# Reshaping a nanobody against an RNA 2',3'-cyclic phosphodiesterase

The surface this nanobody covers combines a helical stretch, rich in acidic side chains and leucines, with neighboring strands and loops. It belongs to an RNA 2',3'-cyclic phosphodiesterase from unclassified Lentisphaerota.

Target sequence: MNRSDPKLRLFIALEIPSELKKAITQYEKEIPYWRFCRELHLTMRFIGDTPAGKLDSLLDGFENGLREPRKVRFTPVGYGFNPSEKRAGSLCLKMQCSHAMQELKDKVDDIVLNALGLPKETRSFQPHITLIRFRKPPNPLDLSRLKKWGDAFPKLPEPFASKIILFQSELTRDGAVHTALSEQELDYL

Starting nanobody: QVQLQESGGGLVQPGGSLRLSCAASGSISSLSIVGWYRQAPGKQRELVAAIFGTGSTIYADSVKGRFTISRDNAKNTVYLQMNSLKPEDTAVYYCTARPRGQLSTYWGQGTQVTVSS

Co-folded model of the target and the binder:
């Protein structure tokens, strides 16, 4: 491995379909003080710093390893805080981890293992869409307002996932910026 | 199989500019990644810049802000615009490409860039 190879911070995520994205952003207007994430996604696998020399094998696995998956539906189940309410780093919309969602996660983990030698993640997969990233945990009043907003959970659309993306993440002074390196349409059976 | 032909190399003074071209056989829209590597005498090949099928680009730290990779799908050509050239940029520059869904990386024969007063 050449030590001078640039390193890319990578992750694999599902694109959020426009009808779900629109419904989420409409509900967010009820709490206008908060700065919501502009780019919504559902992370399937965080990869992290990857040497550019490994990109060929990762692209091969990503572009060939996700043939004809079982249909994956976005099914929102509620709002929550990660890692916890007490130590809230983010507000997220939680998704049901259906059999099809878990199956796609397993395929993604296999691709990453085969291409990069990174073992399967040991924590259980908890699919979610991050809506707000906090610099520090919200004060108790703000926390209470966010909980009230989240507990009034509206009915949201449940579209099928249509695209999975290999992203590069770069931290800028204005926050993280994600750029797509490869996109794969999910061609269902 | 992809064939790659580099052009645009030559002798240039420090601070000067060159534009390298890489002409590909077949459509470059079917390529997952196209890259430029360079190799100076006695040194290992190193990545200079790459452009992905999505249009996203990456650069080696040594060339950021000075070099720009771009593509023209109609001409099946990828370009490396090299500005503010330094003697340490002297090398043979190779175009590389990987077709979408394939592991194989194809290499051109290289074009010499010499930065000298």
């Amino acid at each position: 491995m050449n030590r001078s190879d640039p390193k890319l911070r990578l992750f694999i995520a599902l694109e959020i379909p426009s009808e779900l994205k629109k419904a989420i952003t409409q509900y967010e207007k009820e709490i206008p003080y908060w700065r919501f994430c502009r780019e919504l996604h559902l992370t399937m696998r965080f990869i992290g710093d990857t040497p550019a020399g490994k990109l060929d094998s990762l692209l091969d696995g990503f572009e060939n390893g996700l043939r004809e998956p079982r249909k994956v539906r976005f099914t929102p189940v509620g709002y929550g805080f990660n890692p916890s309410e007490k130590r809230a780093g983010s507000l997220c919309l939680k998704m049901q981890c259906s059999h099809a969602m878990q199956e796609l996660k397993d395929k993604v983990d296999d691709i990453v293992l085969n291409a990069l030698g990174l073992p399967k993640e040991t924590r259980s997969f908890q699919p979610h869409i991050t809506l707000i990233r906090f610099r520090k945990p919200p004060n108790p009043l703000d926390l209470s307002r966010l909980k009230k907003w989240g507990d009034a959970f509206p009915k949201l659309p449940e579209p099928f996932a249509s695209k999975i993306i290999l992203f590069q993440s770069e931290l800028t002074r204005d926050g993280a910026v994600h750029t797509a390196l490869s996109e794969q349409e999910l061609d269902y059976l | 199989q992809v064939q790659l032909q580099e052009s645009g190399g030559g002798l240039v003074q420090p601070g000067g500019s060159l534009r390298l071209s890489c002409a590909a056989s077949g459509s470059i829209s079917s390529l997952s990644i196209v890259g430029w590597y360079r190799q100076a005498p006695g040194k290992q090949r190193e990545l200079v810049a790459a452009i992905f099928g999505t249009g996203s680009t990456i650069y080696a730290d040594s060339v950021k802000g000075r070099f720009t990779i771009s593509r023209d799908n109609a001409k099946n050509t990828v370009y490396l615009q090299m500005n503010s050239l330094k003697p340490e940029d002297t090398a043979v520059y190779y175009c590389t490409a990987r077709p979408r869904g394939q592991l194989s990386t194809y290499w051109g024969q290289g074009t010499q860039v010499t930065v000298s007063s």

All structures and binding outcomes here are computed, not measured. Residues are numbered sequentially along each chain, not by an antibody scheme. Each round changes the parent sequence, meaning the best design so far, and is compared with it.

## Round 1: T57I

The binder's Thr57, in CDR2, has no lasting contact with the target. Does T57I make this binder stickier?

Prediction: Yes, stickier, and T57I is carried forward. Ile57 makes no lasting contact either, but the binder's Arg98 gains a salt bridge to target Asp60 and its Leu47 meets target Ala52, while its Arg45 and Leu103 give up contacts. The benefit is presumably indirect.

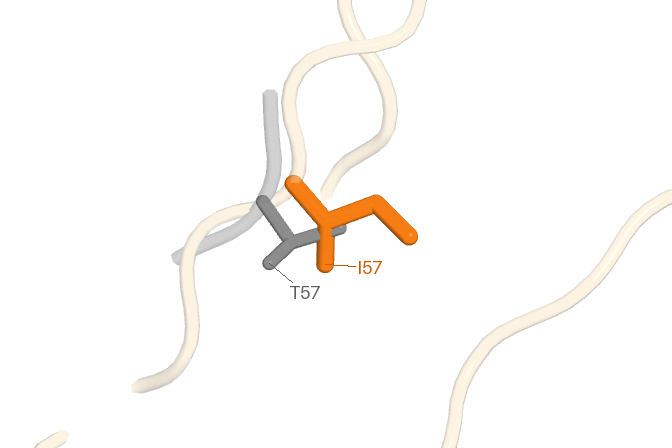
T57I, with the old side chain gray and the new one orange; target residues, otherwise blue, are too distant to draw. These views use one predicted model apiece and draw its polar contacts as dashes; some don't hold up in repeat predictions, and the text doesn't count them.

## Round 2: S32D/I33E/L103I

In CDR1, Ser32 hydrogen-bonds to target Glu63 and Ile33 rests on target Leu59. In CDR3, Leu103 grazes target Asp60. Is S32D/I33E/L103I worth synthesizing for tighter binding?

Prediction: No, it probably binds far worse, and no reliable pose emerges. New carboxylates beside an acidic helix may be repelled, though no single change can be blamed.

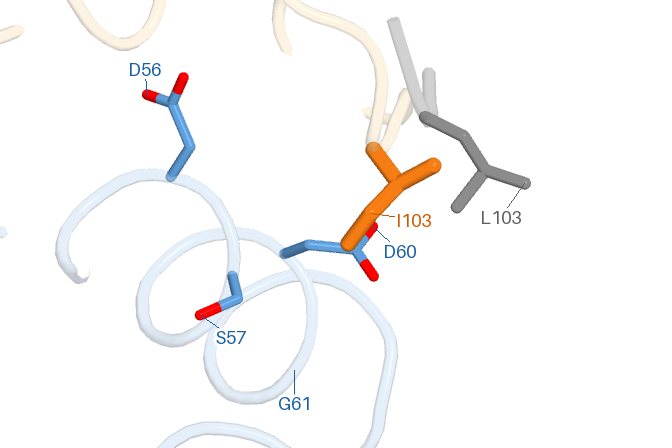
L103I overlaid on the parent's pose, with target Asp56, Ser57, Asp60 and Gly61.

## Round 3: F52Y/R100H/G101I

The binder's Phe52 lies against target Leu55, Leu59 and Leu181. Its Arg100 forms a salt bridge with target Glu63 and hydrogen bonds with Ser182 and Gln184, while its Gly101 brushes target Asn64. Would F52Y/R100H/G101I hurt binding?

Prediction: Yes, it is predicted to hurt badly, leaving no convincing placement. A hydroxyl among leucines, a lost charge or a more constrained loop could each contribute.

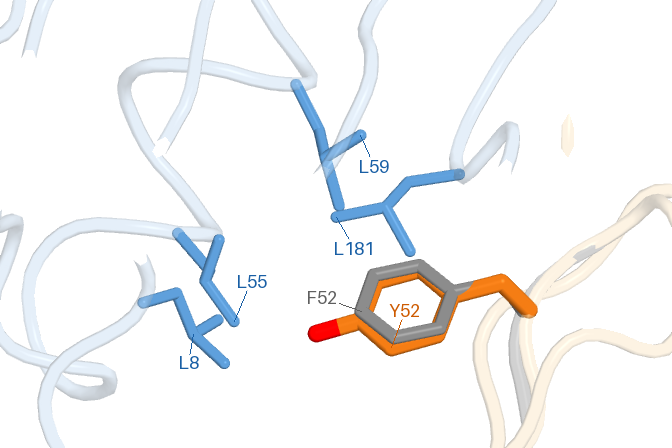
F52Y overlaid on the parent's pose, with target Leu8, Leu55, Leu59 and Leu181.

## Round 4: T54W

Thr54, in CDR2, lies along target residues Ala180 to Glu183 and hydrogen-bonds to the Ala180 backbone. If you need a binder at least as good as the parent sequence, does T54W clear that bar?

Prediction: No, it falls far short, with no dependable pose. Tryptophan is probably too bulky to sit so close to the strand.

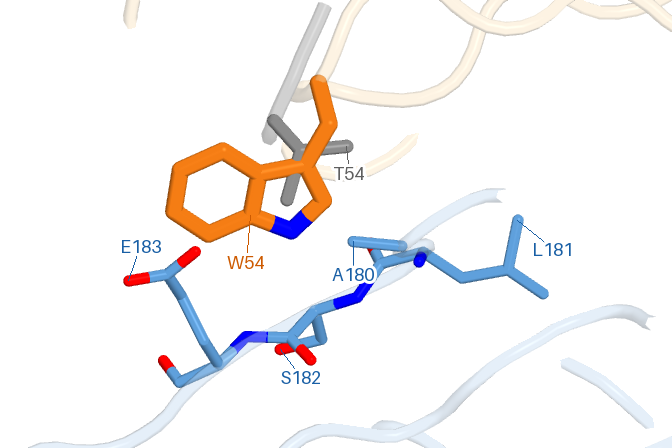
T54W with target Ala180, Leu181, Ser182 and Glu183.

## Round 5: G101R

Gly101, in CDR3, only skims target Asn64. Should G101R be avoided?

Prediction: As a lone change, yes: modelled binding drops. Arg101 hydrogen-bonds to the backbone of target Glu63 but sits near target Arg67, and repulsion between the positive charges may outweigh the new bond here.

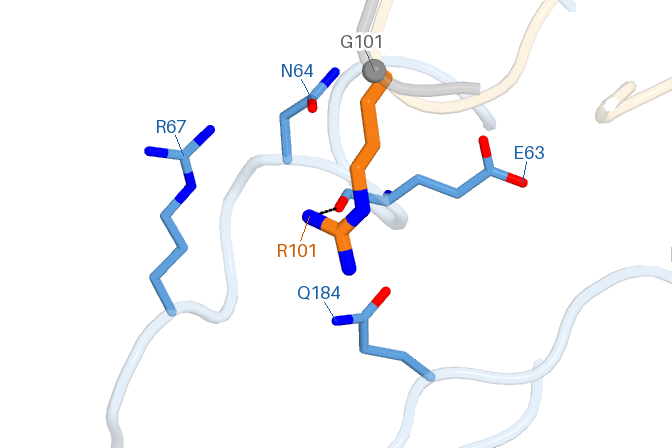
G101R with target Glu63, Asn64, Arg67 and Gln184.

## Round 6: T54S/R100E/Q102D

The binder's Thr54 holds the target strand, its Arg100 pairs with target Glu63, and its Gln102, in CDR3, lightly touches target Asp60 and Asn64. Does T54S/R100E/Q102D make it stickier?

Prediction: No, much less sticky, and its position on the target becomes uncertain. The changes are not separated, but two new acids facing Asp60 and Glu63 are a plausible cause.

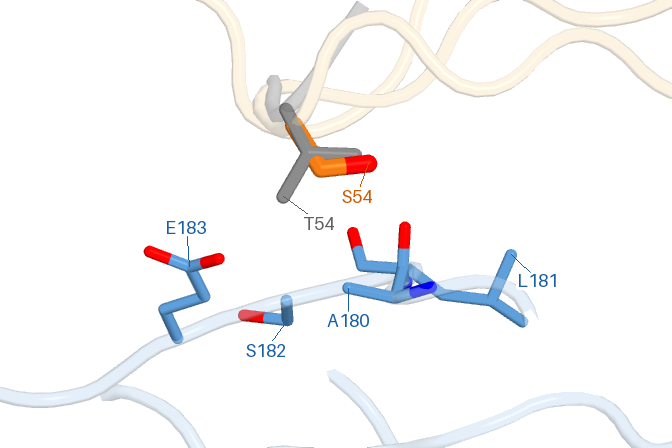
T54S overlaid on the parent's pose, with target Ala180 through Glu183.

## Round 7: T54N

The binder's Thr54 offers the target strand a hydroxyl and a methyl group, and bonds to the backbone at Ala180. Is T54N worth making if the goal is tighter binding?

Prediction: No, it probably binds far worse, and no trustworthy pose is found. Asparagine can hydrogen-bond too, so this result, with that for tryptophan, suggests that threonine's compact, branched shape matters.

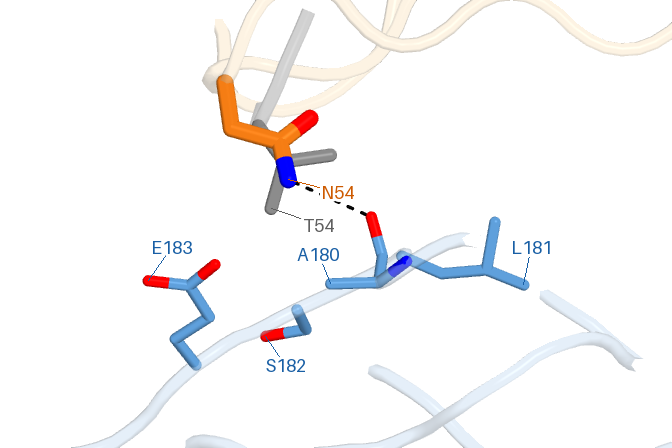
T54N with target Ala180, Leu181, Ser182 and Glu183.

## Round 8: R100I

The binder's Arg100 links Glu63 on the target's helix with Ser182 and Gln184 on its strand. Would R100I hurt how the binder sticks?

Prediction: Yes, a large loss is expected. Ile100 keeps no stable contact, and the binder's Ser32 also loses its hydrogen bond to Glu63. This spot appears to need arginine's reach, charge and hydrogen-bond donors.

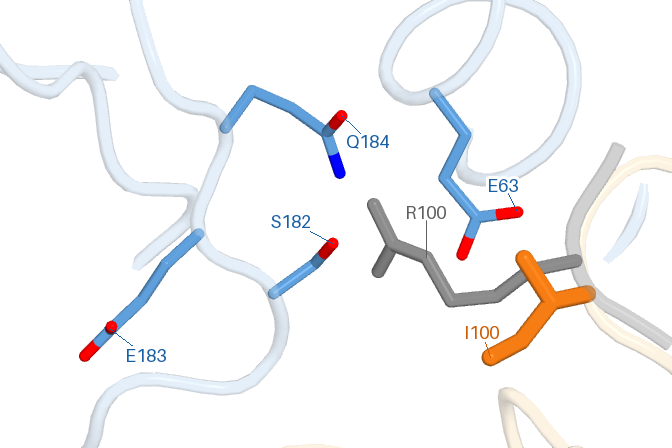
R100I with target Glu63, Ser182, Glu183 and Gln184.

## Round 9: I33M/G101R/T105P

The binder's Ile33 rests on target Leu59 and its Gly101 grazes target Asn64. Thr105, in CDR3, sits against target Asp56 and hydrogen-bonds to it. Does I33M/G101R/T105P at least match the parent sequence?

Prediction: Yes, and surpasses it, so all three changes are kept. Met33 just reaches target Asp56, and Pro105 leans on that residue without a hydrogen bond. Arg101 makes a backbone hydrogen bond to target Glu63 and lies against Glu63, Asn64 and the like-charged Arg67.

Elsewhere, the binder's Ile58 trades target Leu8 for Gln168 and Leu181, its Arg98 gains contact with target Leu59, and its Ser32 loses the Glu63 bond. Since G101R alone is unfavorable, one or both companions seem to make the difference, perhaps by repositioning CDR3.

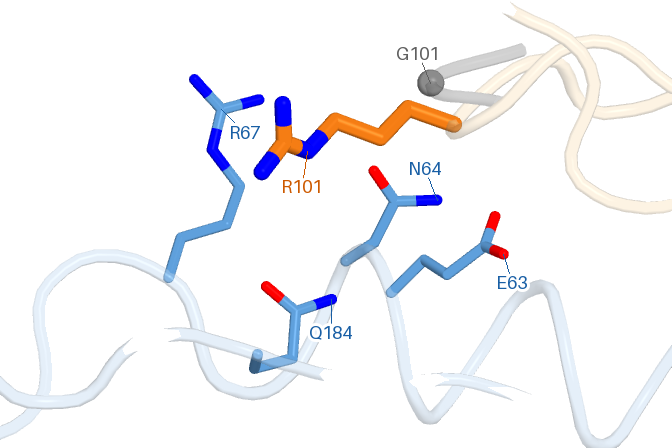
G101R with target Glu63, Asn64, Arg67 and Gln184.

## Round 10: S56G

The binder's Ser56, in CDR2, hydrogen-bonds to the backbone of target Ala180. Should S56G be avoided?

Prediction: No, it boosts computed binding and joins the parent sequence. Gly56 gives up the bond and only brushes target Thr179 and Ala180. The contacts do not explain the gain, though glycine may let the loop turn more easily.

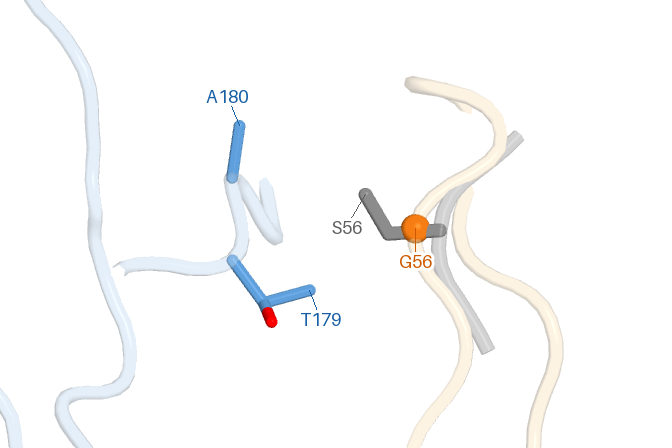
S56G with target Thr179 and Ala180.

## Round 11: G56K

The binder's Gly56 makes only faint contact with target Thr179 and Ala180. Does G56K make the binder stickier?

Prediction: No, far less sticky. Lys56 forms a salt bridge with target Glu170 and presses on Thr179 and Leu181, but the binder's Arg100, Arg101 and Leu103 each lose packing against the helix. A long side chain here may tilt CDR3 away, costing more than the bridge provides.

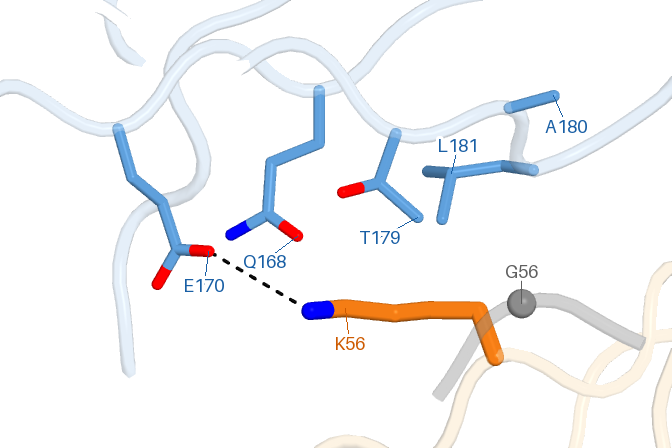
G56K with target Gln168, Glu170, Thr179, Ala180 and Leu181.

## Round 12: S32Y

The binder's Ser32 now sits just within reach of target Leu59, Glu63 and Leu181. Is S32Y worth synthesizing for a tighter grip?

Prediction: No, it probably binds much worse. Tyr32 settles against target Leu55, Asp56 and Leu59, and the pose shifts. The binder gains contacts with target Asp5, Pro6 and Leu8, but its Leu47, Phe52 and Thr54 lose target Ala52, Leu59 and Glu183, respectively. The new ring may be crowding Phe52 out of position.

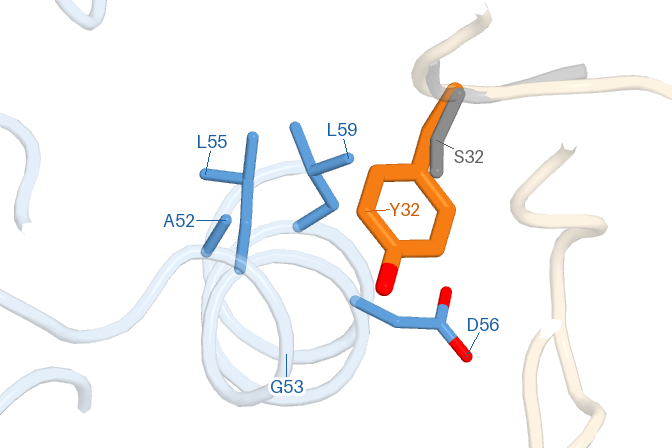
S32Y, with the parent overlaid on the new pose, beside target Ala52, Gly53, Leu55, Asp56 and Leu59.

## Round 13: F52E

Phe52, in CDR2, nestles among target Leu55, Leu59 and Leu181. Would F52E hurt binding?

Prediction: Yes, it is predicted to hurt severely, and the binder has no well-defined placement. Glutamate probably sacrifices hydrophobic packing while putting a charge where the leucines cannot compensate for it.

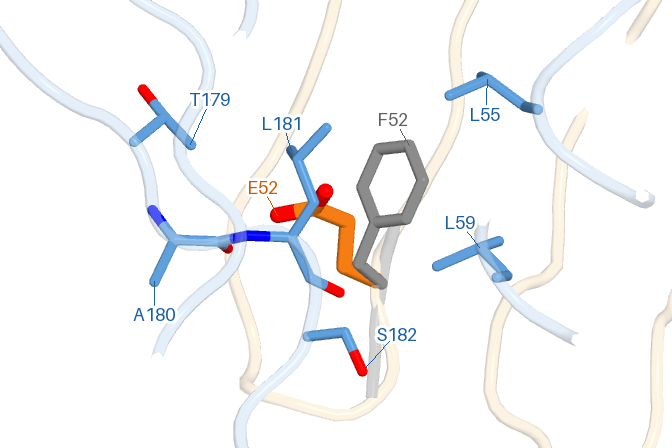
F52E overlaid on the parent's pose, with target Leu55, Leu59 and Thr179 through Ser182.

## Round 14: F52I/G56R/P105R

The binder's Phe52 covers the leucine patch, its Gly56 skims the target strand, and its Pro105 rests on target Asp56. Does F52I/G56R/P105R clear the bar set by the parent sequence?

Prediction: No, it falls far short and yields no credible pose. Losing the aromatic ring, crowding binder position 56 as lysine may do, or removing proline's rigidity could each be responsible.

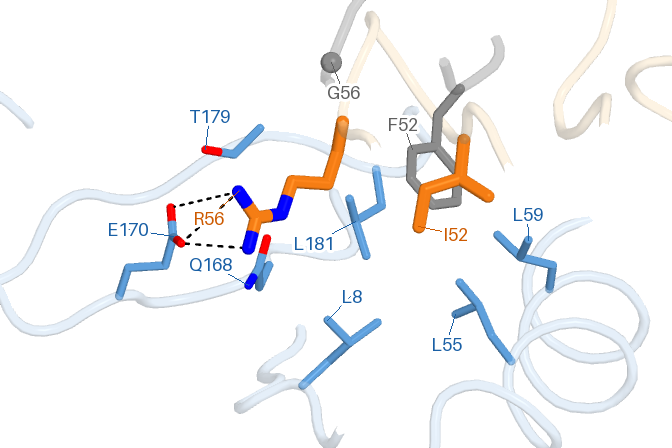
F52I/G56R with target Leu8, Leu55, Leu59, Gln168, Glu170, Thr179 and Leu181.

## Round 15: Q102N

Gln102, in CDR3, makes only glancing contact with target Asp60. Should Q102N be avoided?

Prediction: Yes, modelled binding drops sharply. Asn102 has no persistent contact, and the binder's Arg100 loses its packing and salt bridge with target Glu63, plus a hydrogen bond to the Glu183 backbone. Gln102 may help maintain the loop shape that positions Arg100.

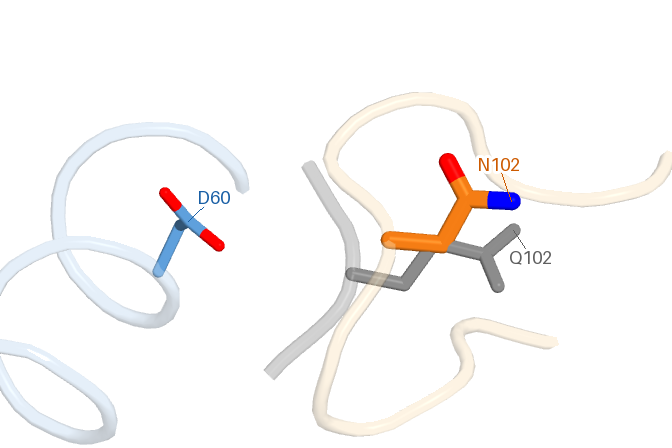
Q102N with target Asp60.

## What this target wants from a binder

The best design carries I33M/S56G/T57I/G101R/T105P. It is predicted to bind far better than the start, and its interface is modelled with confidence.

Final sequence: QVQLQESGGGLVQPGGSLRLSCAASGSISSLSMVGWYRQAPGKQRELVAAIFGTGGIIYADSVKGRFTISRDNAKNTVYLQMNSLKPEDTAVYYCTARPRRQLSPYWGQGTQVTVSS

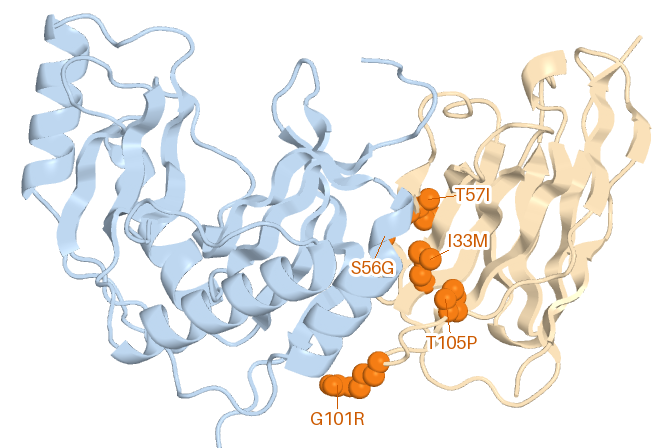
The final complex, with the target pale blue, the binder pale orange and side chains that differ from the start as orange spheres.

In CDR2, the predictions favor a hydrophobic ring, Phe52, on target Leu55, Leu59 and Leu181, and a compact Thr54 bonded to the target's Ala180 backbone. They also favor the binder's Gly56 and Ile57, which seem to act indirectly. The binder's Ile58 and Leu47 add packing, and its framework Lys64 pairs with target Glu170.

In CDR3, they favor long, positive side chains facing the acidic helix: Arg98 pairs with target Asp56, Asp60 and Glu63, while Arg100 links Glu63 to the strand. The binder's Gln102 is worth keeping despite its slight contact, and its Arg101 is favored alongside Met33 and Pro105 but not alone.

The predictions argue against adding acids near the helix or the leucine patch, placing bulky side chains at binder positions 32, 54 or 56, and removing the charge of Arg100. A new contact is a poor trade when it disturbs these anchors.